# Mutating a minibinder against a Rhodotorula SCP2 domain

The target is an SCP2 domain-containing protein from Rhodotorula.

Target sequence: MSIAVSEIPSTKLFDLIKEGLEGMSDKEKKDNIKKVNGIFEMNVKSGSNEATYTIDLKKEGKVYKGSAKPKADVTISLQDDVFQQLADGKINGQKAFMSGKLKVRGNIMLATKLDTVLKGAQKKANL

Starting binder: NSNISSPFIVLYIIKEALKQAFRKTVEENPKEAVKIVVDFFKKERKRKGKGKKGYREDLIKLYYLVLDVKLKGEDELQKKFTKYFKKYLKSQ

This is the structural model for those sequences.
Amino acid sequence: MSIAVSEIPSTKLFDLIKEGLEGMSDKEKKDNIKKVNGIFEMNVKSGSNEATYTIDLKKEGKVYKGSAKPKADVTISLQDDVFQQLADGKINGQKAFMSGKLKVRGNIMLATKLDTVLKGAQKKANL
Amino acid sequence: NSNISSPFIVLYIIKEALKQAFRKTVEENPKEAVKIVVDFFKKERKRKGKGKKGYREDLIKLYYLVLDVKLKGEDELQKKFTKYFKKYLKSQ
């Protein structure tokens, strides 16, 4: 079942990661939770519309619409068009951050943990 | 390219945001950046049930990971971080 908000088209990206986690075996999911041990909350805005999503890689290994319970380790805020442009590779993440279009707070050391998970996913795909 | 279009693209975006926030901290407040790394290390070590054995060696490993991954290609930021990390080690 889709968790996207039609008024905020980039929120379809949360359907993708939700499906990606659901496609993992129980062992893969447990391994990723242990490696990351983090909860990420993202707020996406488009005009007067706003949606918040949580990526739980600490307890259950799932993605859901709504604020984190318990409190997120990282919160990220951006506009709908910026989120889609980043996903499409049309803008550079460094430039988006430096211009204030990509805002982040919380445990910035979790980037290292995400890198190990993402490299593992890439290795599996490259067979 | 194909990894950017993967189902985990959102995690790549989060990772990049966190990396840039860390780099900005090193640039503007390198003492705080070291504190953030050390505090993270201590929490992770406690969570994994590790004691004092191998503590310094493991912290140094994390230091090299920070240089090689989080600050890759940023020579000036690497120098700043190293300067304050060494000061931290001497105070221990």

All structures and effects on binding described here are computed predictions, not measurements.

## 1. L11→Y and E44→H

With L11→Y and E44→H, predicted binding appears greatly diminished. In the starting design, the binder's L11, on helix 1, nestles among the target's I17, I55, L57 and L118. Tyrosine leaves I55 for L114 and V117, and the backbone hydrogen bond from binder P7 to target I17 disappears. On helix 2, histidine turns a salt bridge with target K113 into a hydrogen bond. The bulky, partly polar tyrosine may fit this aliphatic pocket poorly, although either mutation could contribute. The starting design remains the baseline.

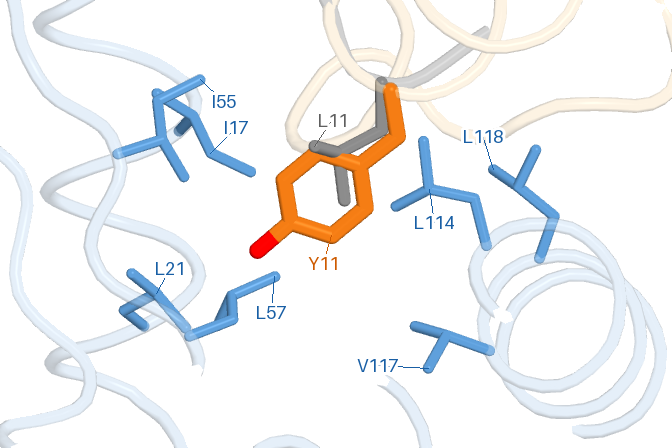
L11→Y among target I17, L21, I55, L57, L114, V117 and L118, with the old side chain gray, the new one orange and the target's residues blue. Dashes in these pictures mark polar contacts in a single prediction; the discussion ignores those that don't recur across predictions.

## 2. E44→D

Under E44→D, the interface is predicted to become neither stronger nor weaker. Aspartate is shorter than glutamate but still forms the salt bridge with target K113, probably because the flexible lysine accommodates either length. The mutation is not kept.

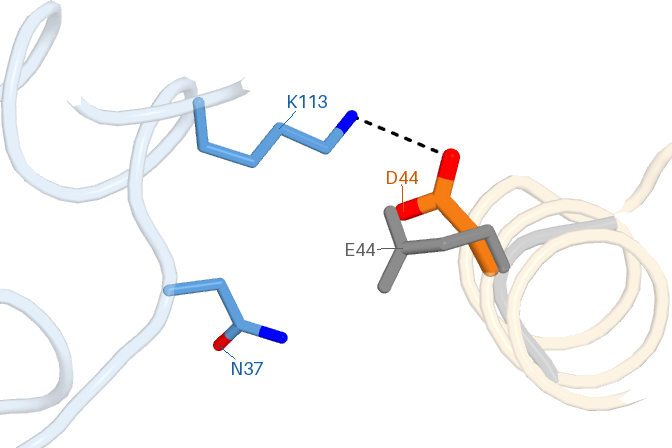
E44→D beside target N37 and K113.

## 3. E16→R and F22→K

Swapping in E16→R and F22→K is expected to leave a far weaker binder. In the baseline, the binder's E16 rests against target G93, and its F22 covers target I108 and M109. The variant cannot be placed reliably, so its contacts are unknown. Putting a charge against that hydrophobic pair is a plausible cause, but the charge reversal at binder position 16 may matter too. Both mutations are dropped.

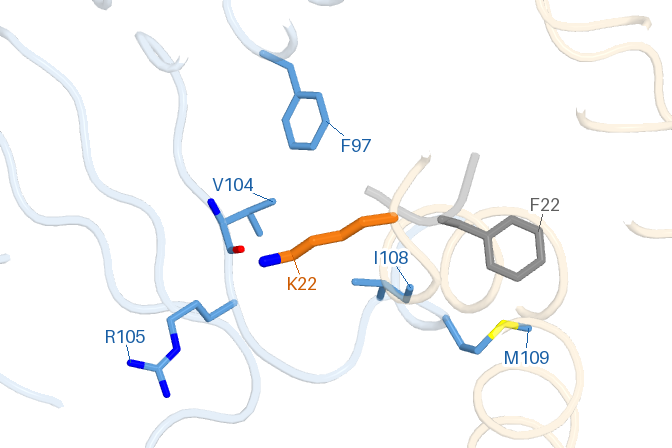
F22→K, with the variant laid onto the baseline's pose, near target F97, V104, R105, I108 and M109.

## 4. L11→E and V37→E

Computationally, the binder carrying L11→E and V37→E binds much less favorably than the baseline. Binder L11 normally occupies the pocket around target I55 and L57, while binder V37, on helix 2, meets target M109. No dependable arrangement of the new complex emerges. Stripping water from a carboxylate is costly without a polar partner, which could explain a penalty at either site. The baseline stands.

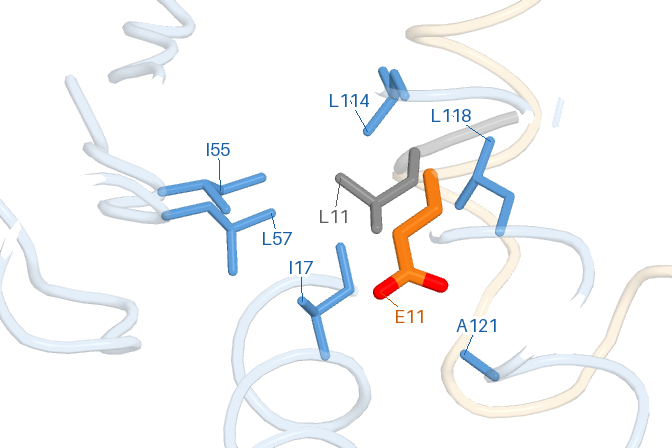
L11→E with target I17, I55, L57, L114, L118 and A121.

## 5. K24→N

In the modelled complex, K24→N is an affinity-neutral change. The long lysine on helix 1 lies against the ring of target F97, which asparagine only grazes. Nearby, binder A21 gains target V104 as binder L18 loses it. The lysine's contact thus seems either minor or easily compensated, and the baseline is unchanged.

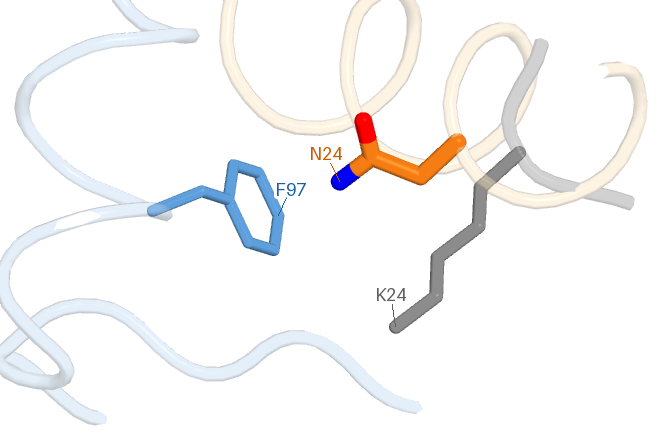
K24→N next to target F97.

## 6. P7→L and F8→W

In the presence of P7→L and F8→W, predicted binding appears essentially unaffected. Both sit in the binder's loop before helix 1. Leucine touches target I17 but gives up proline's backbone hydrogen bond to it. Tryptophan moves to target V117 and L118, away from phenylalanine's partners I17, G20, M24 and A121. Meanwhile, binder N3 gains a hydrogen bond to target E19. The loop seems to trade one set of contacts for a comparable one, and neither mutation is retained.

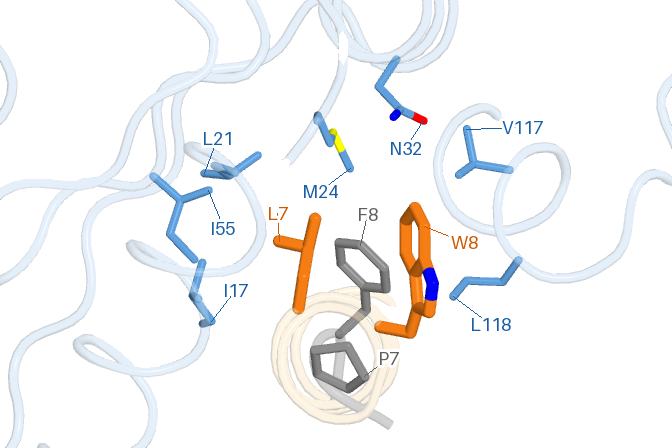
P7→L and F8→W with target I17, L21, M24, N32, I55, V117 and L118.

## 7. L18→F and F22→M

Under L18→F and F22→M, the interface is predicted to become weaker. Binder L18 fits among target V74, V104, I108, L110 and A111, and phenylalanine keeps these while adding F40 and I76. Methionine preserves the contacts with target I108 and M109. Further along the helix, however, binder L11 loses target I55 and L57. Perhaps the larger ring shifts helix 1 in its seat, though losing the aromatic side chain at binder position 22 could also cost something. Both mutations are discarded.

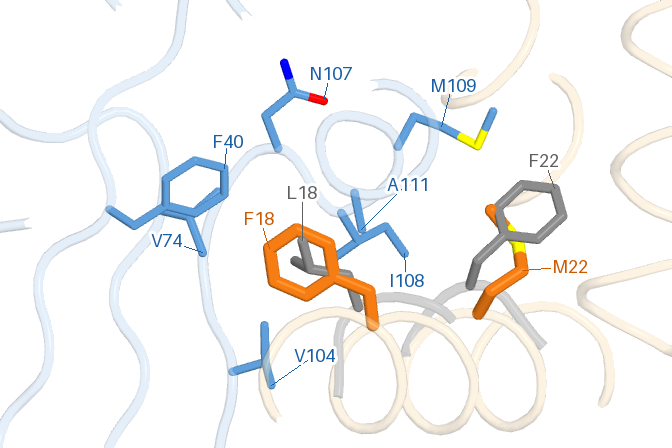
L18→F and F22→M with target F40, V74, V104, N107, I108, M109 and A111.

## 8. L65→R

Swapping in L65→R is expected to give a stronger binder. This helix 3 position leans on target T112 both before and after, so the contacts do not explain the gain. Arginine may simply suit the polar surroundings, including the target's acidic D115, better than leucine does. The L65→R variant becomes the baseline.

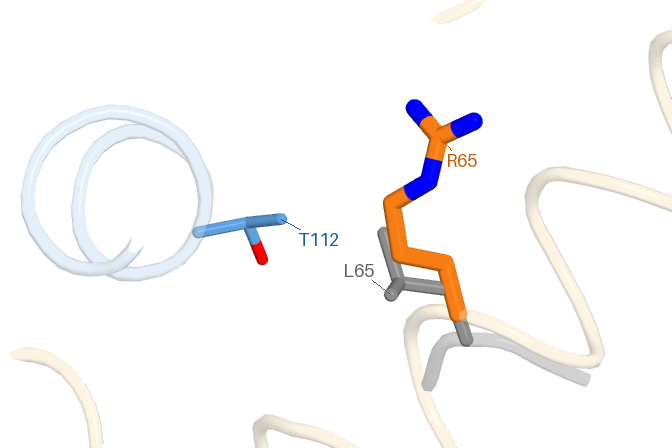
L65→R against target T112.

## 9. K43→E and K70→L

Computationally, the binder carrying K43→E and K70→L binds more favorably than the baseline. Binder position 43, on helix 2, has no persistent contact with the target in either form. On helix 3, binder K70 touches target M109 and hydrogen-bonds to the backbone of I108, whereas leucine settles against T112. The binder's R65 now forms a salt bridge with target D115.

Helix 3 may be seated better, and glutamate may ease repulsion in a lysine-rich part of the binder, but the two effects cannot be separated. Both mutations join L65→R in the baseline.

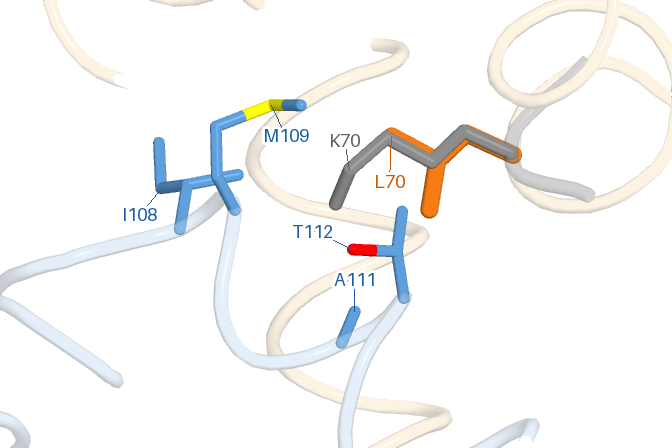
K70→L near target I108, M109, A111 and T112.

## 10. I14→L and A17→I

For the modelled complex, I14→L with A17→I is an affinity-neutral pair. At binder position 14, leucine keeps target F40 and M42 but loses I76 and L114. A helical turn away, the new isoleucine reaches target I76 and L86 as well as alanine's partners L102 and V104. One side chain may be filling space that the other vacates. Neither is carried forward.

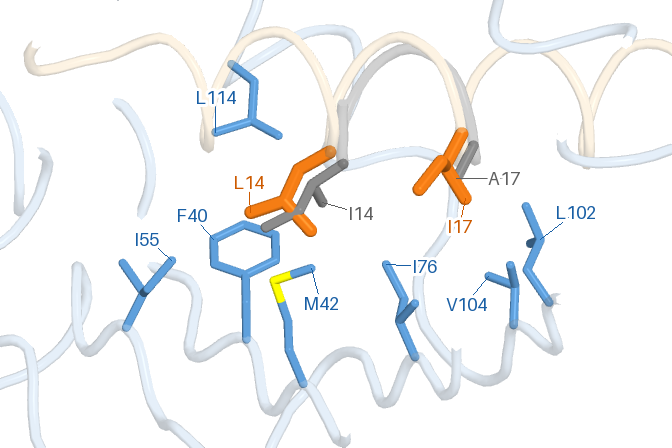
I14→L and A17→I among target F40, M42, I55, I76, L102, V104 and L114.

## 11. I36→Y and K48→R

With I36→Y and K48→R, computed binding appears about the same. Both lie on helix 2. Tyrosine contacts target I108 in place of M109, which binder F22 picks up, so that patch stays covered. Binder K48 sits near the like-charged target K113, while arginine makes no lasting contact. Any relief of repulsion brings no net benefit, and the baseline holds.

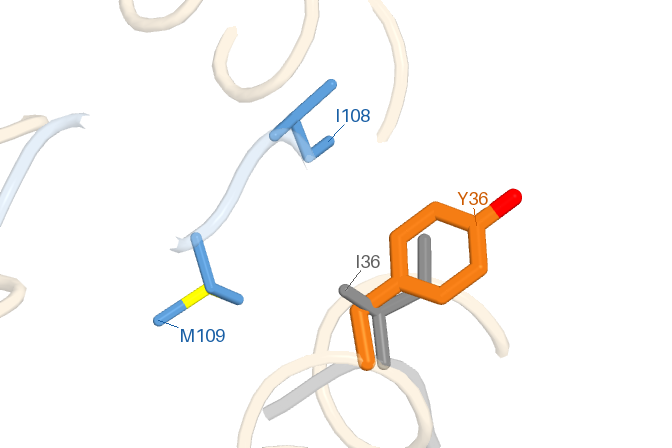
I36→Y beside target I108 and M109.

## 12. P7→Y and K24→G

Under P7→Y and K24→G, the interface is expected to keep roughly its strength. Tyrosine loses the backbone hydrogen bond to target I17 but spreads across I17, L21, M24 and L57 and hydrogen-bonds to N32. Glycine abandons target F97 and generally destabilizes helices. A gain in the loop might offset a loss in helix 1, or both might be negligible. The pair is not adopted.

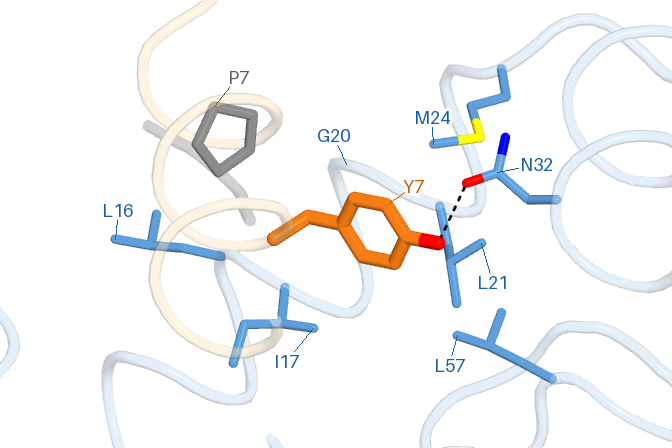
P7→Y with target L16, I17, G20, L21, M24, N32 and L57.

## 13. L11→N and L18→T

Introducing L11→N and L18→T is predicted to leave a much weaker binder. Each leucine fills a hydrophobic pocket on the target. Of their partners, asparagine retains only L118 and threonine only I108, and the binder's P7 also loses its backbone hydrogen bond. Small polar side chains probably leave these pockets underfilled, although the loss cannot be apportioned between them. The baseline keeps its leucines.

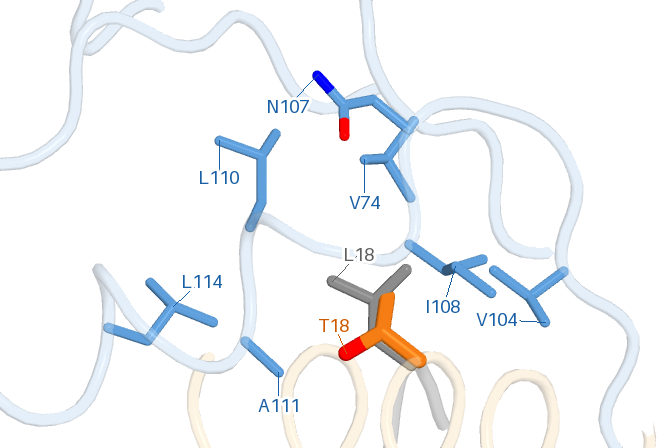
L18→T among target V74, V104, N107, I108, L110, A111 and L114.

## 14. E44→Q and V69→A

Computationally, the binder carrying E44→Q and V69→A binds comparably to the baseline. Glutamine replaces the salt bridge to target K113 with a hydrogen bond, and alanine on helix 3 retains valine's contacts with target T112 and D115. Binder D68 gains a salt bridge to target K119 but also approaches the target's like-charged D115. The charge at binder position 44 thus seems dispensable here, which hints that tyrosine is the larger problem in trial 1. Neither mutation is kept.

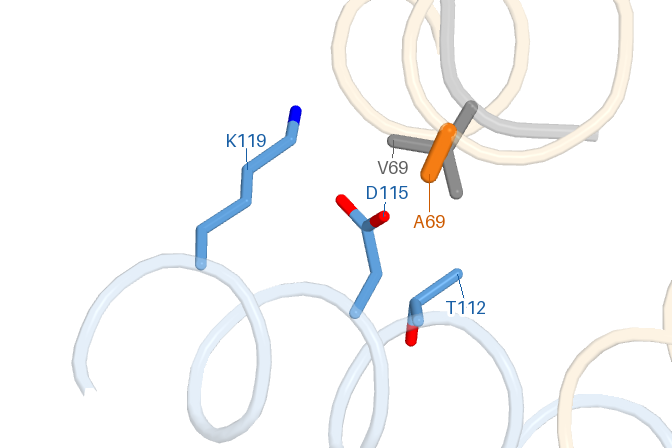
V69→A near target T112, D115 and K119.

## 15. F8→V and K48→R

Together, F8→V and K48→R are neutral for predicted affinity. Valine touches only target L118, relinquishing the ring's contacts with I17, G20, M24 and A121, and binder P7 loses its backbone hydrogen bond. Arginine again finds no stable partner on the target. As in trial 6, the loop's exact contacts seem to matter little. The baseline is retained.

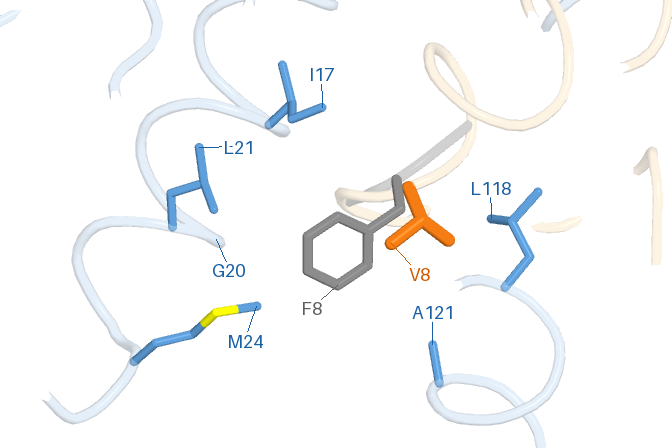
F8→V with target I17, G20, L21, M24, L118 and A121.

## 16. N1→L

In the presence of N1→L, modelled binding appears unaffected. The binder's terminal asparagine only brushes target L127, and leucine makes no consistent contact. With nothing to bury itself against, a hydrophobic side chain presumably offers no advantage, and it is not kept.

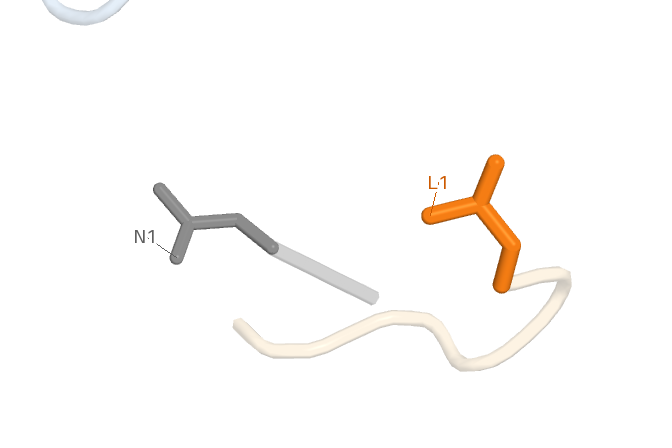
N1→L, with the old binder laid onto the new pose and no target residue close enough to draw.

## The resulting design

The best design is the one from trial 9, which carries K43→E, L65→R and K70→L. It is predicted to bind far better than the starting design, and its interface is modelled with confidence.

Final binder: NSNISSPFIVLYIIKEALKQAFRKTVEENPKEAVKIVVDFFKEERKRKGKGKKGYREDLIKLYYRVLDVLLKGEDELQKKFTKYFKKYLKSQ

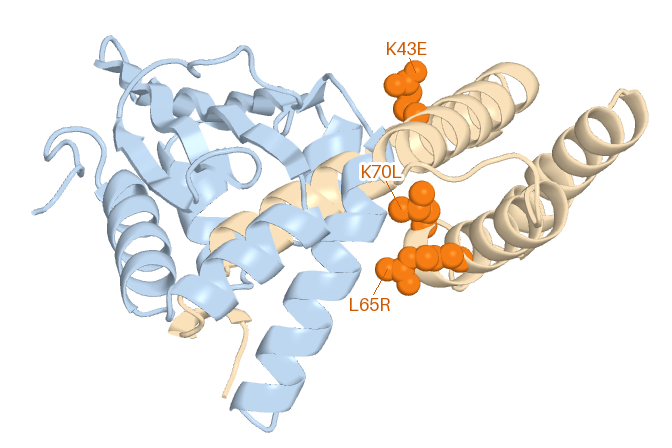
The whole final complex, with the target pale blue, the binder pale orange and the side chains that differ from the start as orange spheres.

## What this target wants from a binder

The predictions favor a hydrophobic face on helix 1, where the binder's V10, L11, I13, I14, A17 and L18 meet a largely nonpolar site. Leucine is the favored residue at positions 11 and 18. Every variant with an aromatic, polar or charged replacement there fares worse, although each carries two mutations. Positions 14 and 17 tolerate a joint exchange of aliphatic side chains.

Around target I108 and M109, the predictions favor nonpolar cover from the binder's F22, I36, V37 and F40. On helix 3 they favor arginine at binder position 65, the only improvement traced to a single mutation. In the final design it forms a salt bridge with target D115 and hydrogen bonds to T116 and the backbone of T112. The binder's L70 and E43 are favored as a pair.

Binder positions 1, 7, 8, 24, 44 and 48 accept some variation without predicted gain. What the predictions advise against is crowding or underfilling the pockets around binder positions 11 and 18, and placing charge at positions 11, 22 or 37, where the target offers a hydrophobic surface.